The target was a bacterial protein of the vicinal oxygen chelate (VOC) family.

Target sequence: MSEQDSGTPTPPPPGAIVWHDLTVPDADGVADFYRAVCGWSSEPVAMDGYNDHAMTRADGEVIGGVCHARGVNADLPPTWLVYVQVADLRASLDEVRARGGEVLREPHSLGSYGEMAVIRDPAGAALALMGPPRDDG

Its site combined a proline-rich stretch near the N-terminus with strands bearing aromatic and aliphatic side chains, bordered by acidic loops. The binder was an 88-residue miniprotein.

Starting binder: GKKEKVKEVKISLEDDPKDPNLYRLTAEIFFESGKVVTLVEVIPKSKLSKETIRRKLWKLLIILMMFYGSNADLFDAFMRAAREFLNQ

Structure prediction before any mutation:
């Protein structure tokens, strides 16, 4: 590991769960639901004419998002997705296909942040995978 | 679209006002529009280390990615602030 890496944010090891979110048609109403049910608070995240919600514990730490099913998120399944960091996204997707899974959302670049995909396991459970950034061109 | 220009990112570590056993690692994003976004990660004082801070900063970066997409101006501003914070 280079010395320059010690002075920057560091990704967790592959296999870590790094995010959680829920994408639904009415994120405002569903955020209200989870505030009441889980004792969470939320901070609005301003979008183009609407708010998504960063859900927080009572101490203010963000635990996940409750987001509207709009734009690039319109077709995501309405279930809590956990986001797992993987070392090589394309290799992971090959394993998904080989082992009876399904790729619901092909890799989507997030620029310097990396890339992500959404899968379904052989039991039908959805999961998001995140990989390092890739130079596609 | 969602590619607002960022004026400044401030990162700080302070005692939690409600729990004496916690620190709060706070990122404040100031957009040129005047909008301010504040994100917090808590760190038990017993777990404070450079490595713990680096991992929490990564989580803050992931949160920004998930809500602001691939806003390169925000990414660059956050990384500059994070590097400065880690080298203090």
């Amino acid at each position: 590991m280079s010395e320059q890496d010690s002075g920057t944010p560091t990704p967790p090891p592959p296999g870590a769960i790094v995010w959680h979110d829920l994408t639904v048609p009415d994120a405002d109403g569903v955020a209200d639901f989870y505030r009441a049910v889980c004792g969470w608070s939320s901070e609005p995240v301003a979008m183009d004419g609407y708010n998504d919600h960063a859900m927080t514990r009572a101490d203010g730490e963000v635990i996940g998002g409750v987001c509207h099913a709009r734009g690039v998120n319109a077709d995501l399944p309405p279930t809590w997705l956990v986001y797992v960091q993987v070392a090589d996204l394309r290799a992971s997707l090959d394993e998904v296909r080989a082992r009876g899974g399904e790729v619901l959302r092909e890799p989507h670049s997030l620029g310097s942040y990396g890339e992500m995909a959404v899968i379904r396991d052989p039991a039908g459970a959805a999961l998001a995978l995140m990989g390092p950034p890739r130079d596609d061109g | 679209g969602k590619k607002e220009k960022v004026k400044e990112v401030k990162i700080s570590l302070e005692d939690d006002p409600k729990d004496p056993n916690l620190y709060r690692l706070t990122a404040e994003i100031f957009f040129e529009s005047g909008k301010v976004v504040t994100l917090v990660e808590v760190i038990p004082k017993s777990k404070l280390s450079k490595e713990t801070i680096r991992r929490k900063l990564w989580k803050l970066l992931i949160i920004l990615m998930m809500f602001y997409g691939s806003n390169a101006d925000l990414f660059d501003a956050f990384m500059r602030a994070a590097r400065e914070f880690l080298n203090q």

All structures and binding outcomes here were computed, and none came from measurement. Each design was made from, and compared with, the best one so far, called the incumbent.

## Design 1: F75Y and R83H

In the binder's second helix, F75 rested on target S112 and Y113, while R83 grazed target G7. Together, F75Y and R83H were predicted to leave binding about the same, and neither was kept. Both new residues made their predecessors' contacts, so the added hydroxyl apparently found no useful partner.

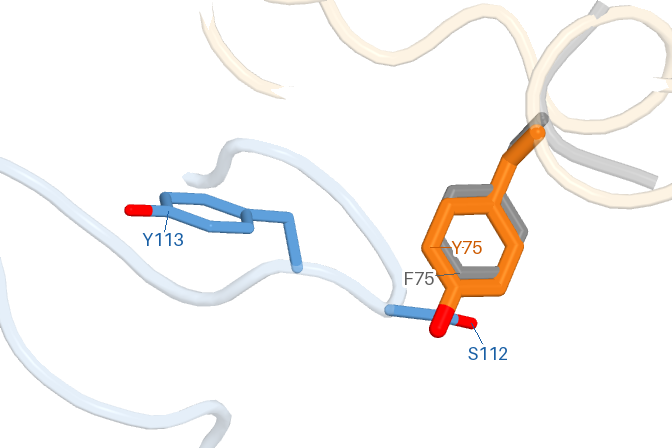
F75Y is shown beside target S112 and Y113, with the old side chain gray, the new one orange and target residues blue. These views use one predicted model apiece and draw its polar contacts as dashes; the text follows the consensus of the predictions, so the two can differ.

## Design 2: Y68L

Binder Y68, in the loop after the first helix, lay against target V45. Y68L was computed to be neutral and was not retained. Leucine only brushed V45, suggesting that the tyrosine's packing had contributed little.

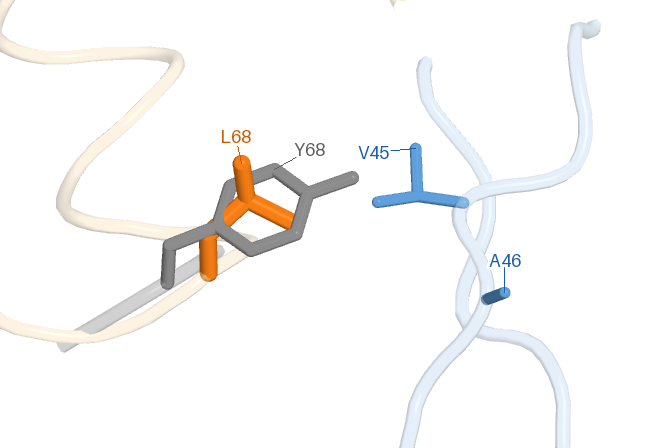
Y68L is shown with target V45 and A46.

## Design 3: R54H

R54H altered a residue in the binder's first helix that hydrogen-bonded to target T8 and T10. Predicted binding held steady, and the incumbent stayed. Histidine still bonded to both threonines and also packed on target P9, which probably made it an adequate substitute.

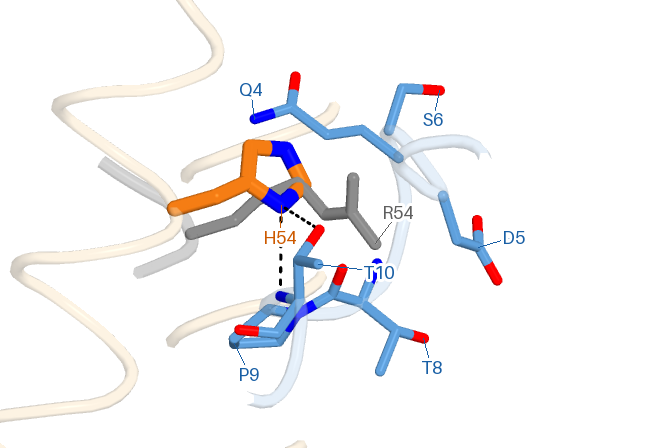
R54H is shown along target Q4, D5, S6, T8, P9 and T10.

## Design 4: E51Q

E51, in the same binder helix, made only glancing contact with target T10. E51Q was predicted to be harmless but was not adopted. Glutamine remained just as peripheral, so the charge seemed unimportant here.

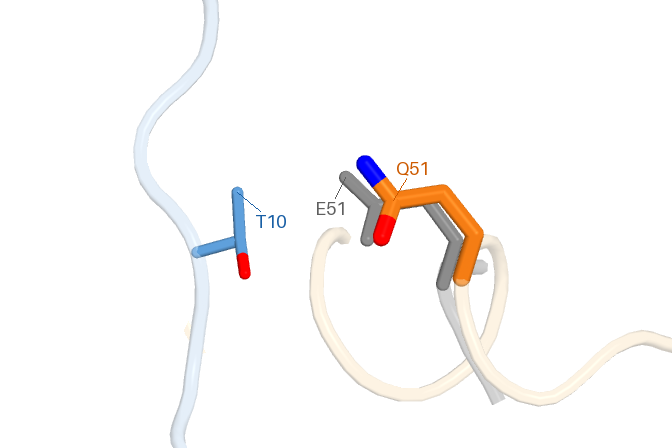
E51Q is shown near target T10.

## Design 5: L39S

On the binder's third strand, L39 lightly touched target V62. L39S gave an equally good predicted binder, leaving the incumbent in place. Serine had no lasting target contact, but there had evidently been little to lose.

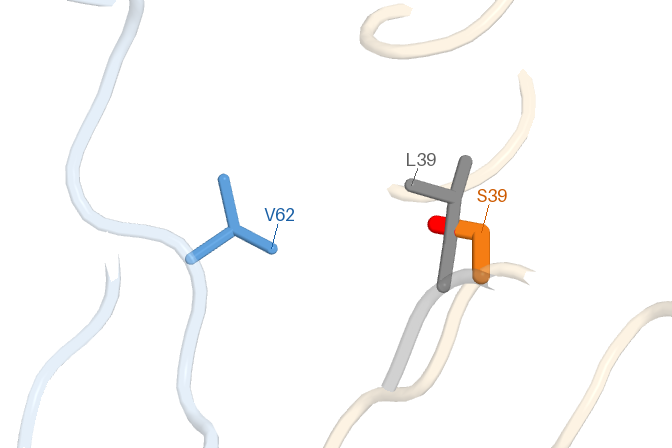
L39S is shown near target V62.

## Design 6: L22I

Binder L22, on the second strand, had no persistent contact with the target. L22I made no appreciable difference to predicted binding and was set aside. Isoleucine also stayed off the interface, consistent with the neutral result.

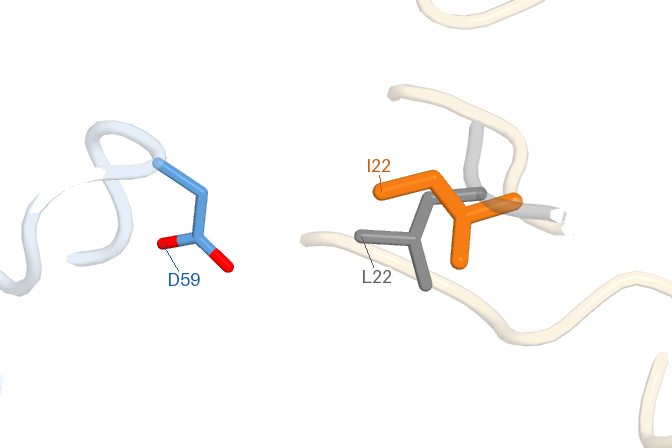
L22I is shown with target D59.

## Design 7: D16H

D16 sat in a binder loop without a stable target partner. D16H was predicted to boost binding, and this design became the incumbent. Histidine packed on target D59 and hydrogen-bonded to its backbone, while binder R24 lost its bond to that residue. Binder V40 also gained a backbone hydrogen bond with target V62. The benefit plausibly came from both the new contacts and the removal of a negative charge near an acidic loop.

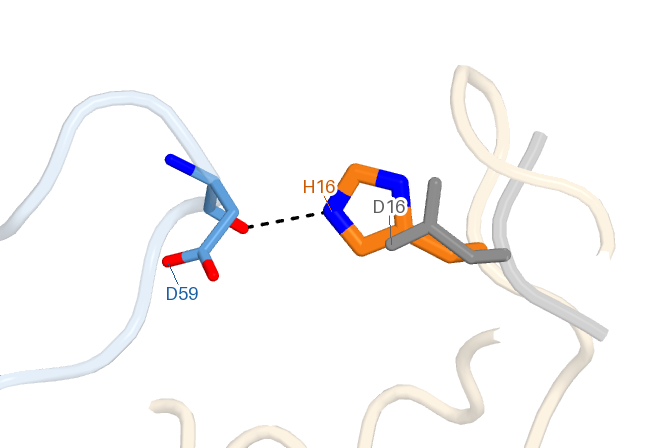
D16H is shown beside target D59.

## Design 8: H16Y and I62R

Binder H16 engaged target D59, and I62, in the first helix, packed on target Y113 and M130. Combining H16Y with I62R produced a poorer predicted binder, which was discarded. Tyrosine kept the packing on D59 but lost the hydrogen bond. Arginine bonded to the backbone of target V18, yet left M130 and brought a charge into hydrophobic surroundings. Either mutation could have been responsible.

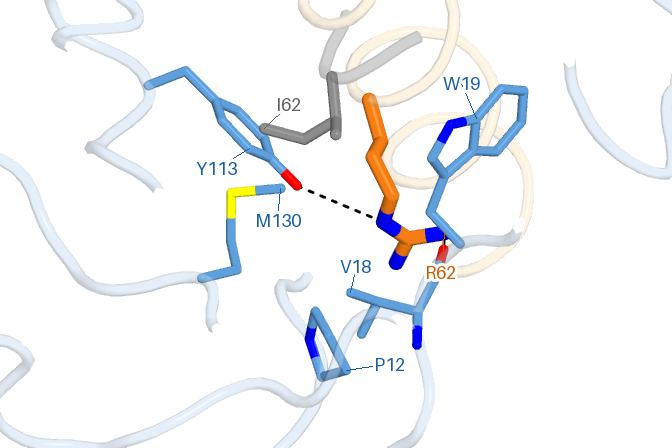
I62R is shown among target P12, V18, W19, Y113 and M130.

## Design 9: Y68W

In the incumbent, binder Y68 lay on target V45 and M47 and hydrogen-bonded to the backbone of A46. Y68W was computed to be favorable and was carried forward alongside D16H. Tryptophan retained only the V45 contact in this model, so local contacts did not explain the gain. It may have helped seat the neighboring helix, where binder I62 picked up target V18 and W19, and binder M65 regained target L110.

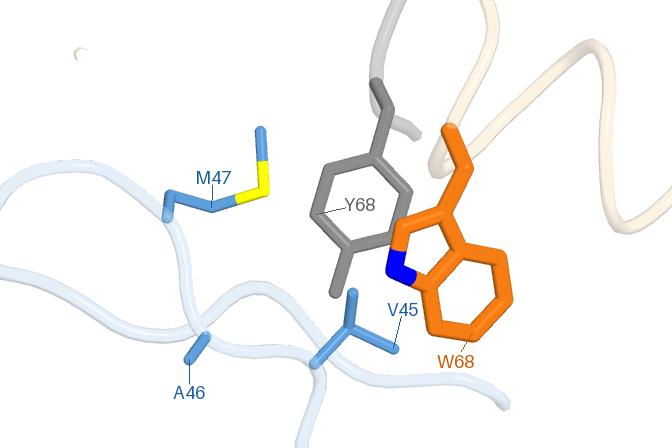
Y68W is shown against target V45, A46 and M47.

## Design 10: M65I

Binder M65, in the first helix, rested against target L110 and Y113. With M65I, predicted binding was essentially unchanged, and methionine was kept. Isoleucine reached both partners, suggesting that this patch accepted either hydrophobic shape.

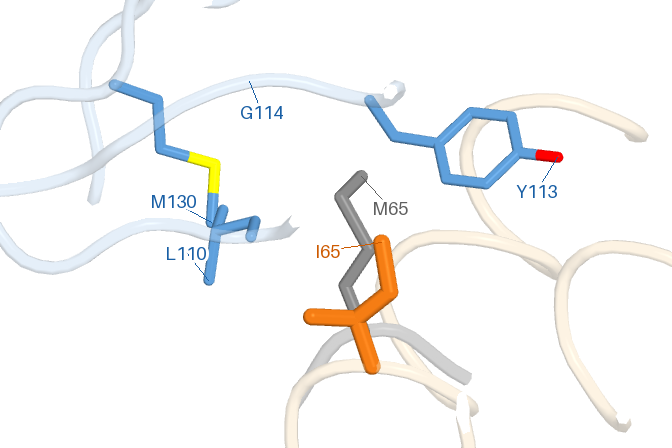
M65I is shown with target L110, Y113, G114 and M130.

## Design 11: L39P and I62L

Binder L39 skimmed target V62, while binder I62 packed on target V18, W19 and M130. The pair L39P and I62L was predicted to diminish binding and was dropped. Proline made no steady target contact, and leucine traded M130 for target Y113. Since serine had been tolerated at 39, the lost contact there was an unlikely cause. Proline, lacking a backbone NH, may have disturbed the strand, or leucine may have fitted less well; the two effects were not separated.

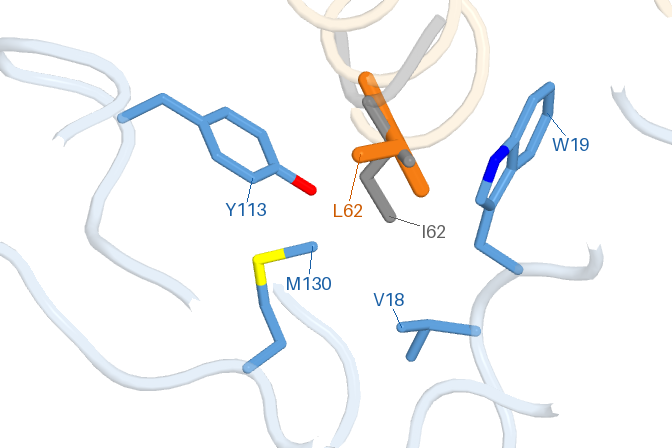
I62L is shown among target V18, W19, Y113 and M130.

## Design 12: I63V

From the binder's first helix, I63 contacted target W19 and V62. I63V was computed to be neither helpful nor harmful, so the incumbent stood. Valine preserved both contacts, and the missing carbon appeared dispensable.

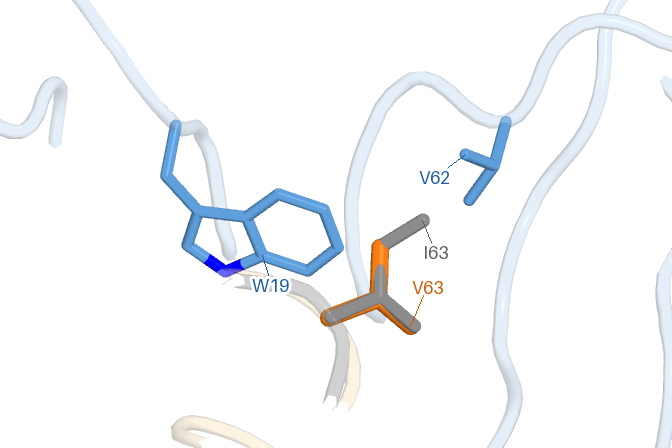
I63V is shown beside target W19 and V62.

## Design 13: I63V and M65I

I63V and M65I were next combined, at binder positions that touched target W19 and V62, and target L110 and Y113, respectively. The result was a comparable predicted binder and was not carried forward. Each residue kept its partners, as it had alone, with no sign that the mutations reinforced each other.

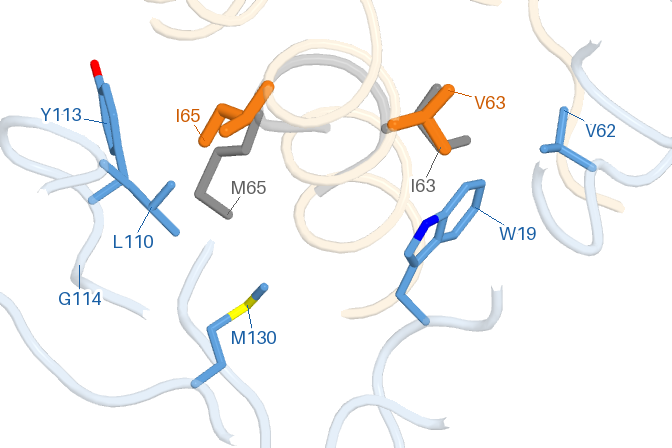
I63V and M65I are shown with target W19, V62, L110, Y113, G114 and M130.

## Design 14: F67Y

Binder F67, at the end of the first helix, nestled among target W19, V45, D52, H53 and A54. F67Y was predicted to diminish binding sharply and was rejected. Tyrosine hydrogen-bonded to target W19 and D21 and touched C67, but lost D52, H53 and A54. Accommodating the hydroxyl probably displaced the ring from a snug fit, at a cost the new bonds could not repay.

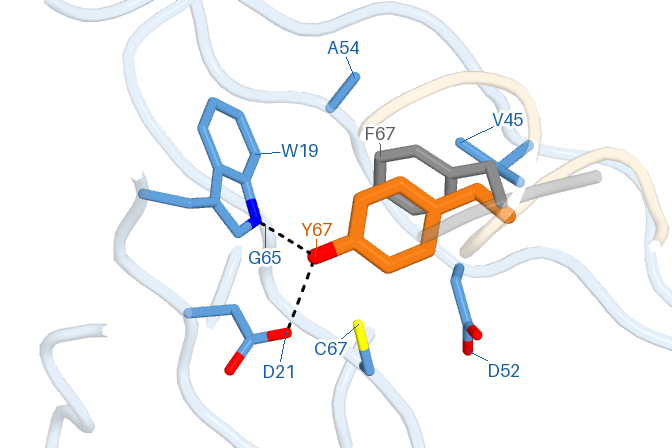
F67Y is shown among target W19, D21, V45, D52, A54, G65 and C67.

## Design 15: F67I

F67I placed an aliphatic side chain where the binder's ring met target W19, V45 and D52 through A54. This gave a far poorer predicted binder, and phenylalanine stayed. Isoleucine held on to W19, V45 and A54 but not D52 or H53. Both replacements lost those residues, suggesting that the pocket favored phenylalanine's particular size and flat, nonpolar shape.

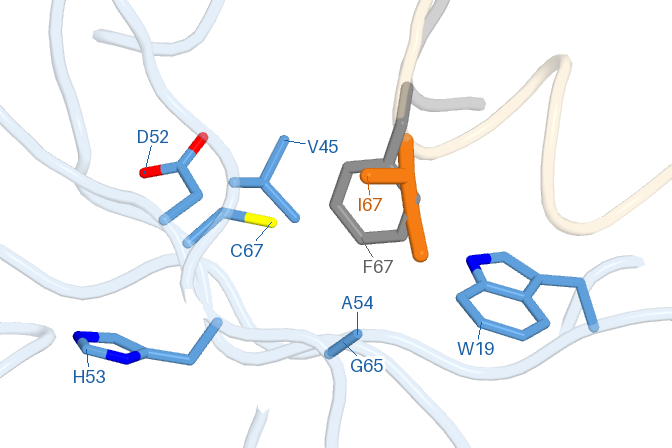
F67I is shown among target W19, V45, D52, H53, A54, G65 and C67.

## Design 16: E4L and A72H

Neither E4, in the binder's N-terminal loop, nor A72, in its second helix, steadily touched the target. E4L with A72H was predicted to be helpful, making this the new incumbent. Leucine packed on target A46 and M47. Histidine lay against target L110 and G111 and hydrogen-bonded to the backbones of S109 and G111. Both plausibly extended the interface, though neither was tested alone.

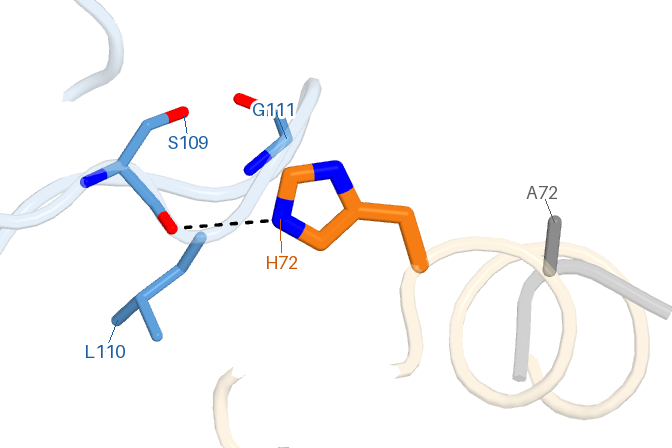
A72H is shown beside target S109, L110 and G111.

## The resulting binder

The best design overall was design 16, carrying E4L, D16H, Y68W and A72H. It was a far better predicted binder than the start, with a confidently modelled interface.

Final binder: GKKLKVKEVKISLEDHPKDPNLYRLTAEIFFESGKVVTLVEVIPKSKLSKETIRRKLWKLLIILMMFWGSNHDLFDAFMRAAREFLNQ

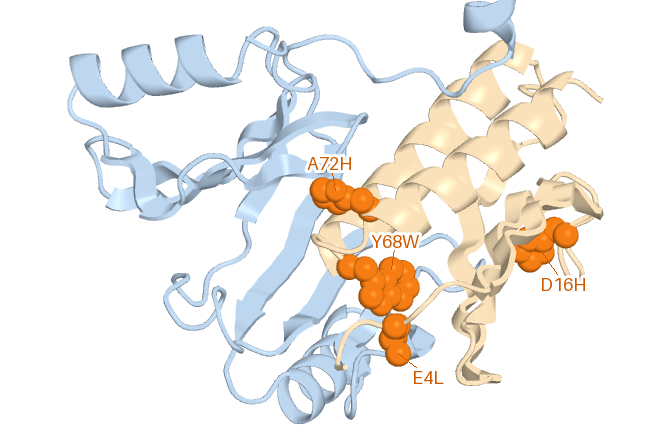
The final complex is shown with the target pale blue, the binder pale orange and side chains differing from the start as orange spheres.

## What the target wanted

The predictions favored a hydrophobic face on the binder's first helix, with F67 in the pocket by target W19, V45 and A54. Binder I62, I63, M65 and M66 covered the adjacent surface around target W19, L110 and Y113; valine also served at 63, and isoleucine at 65. Binder L57 and W58, never varied, lay along the target's prolines, where arginine or histidine at binder position 54 supplied hydrogen bonds.

At the rim, the models preferred histidine at binder position 16 by target D59, tryptophan at 68 by target V45, and leucine at 4 paired with histidine at 72. They argued most strongly against tyrosine or isoleucine at 67, and also disfavored the combinations H16Y with I62R and L39P with I62L.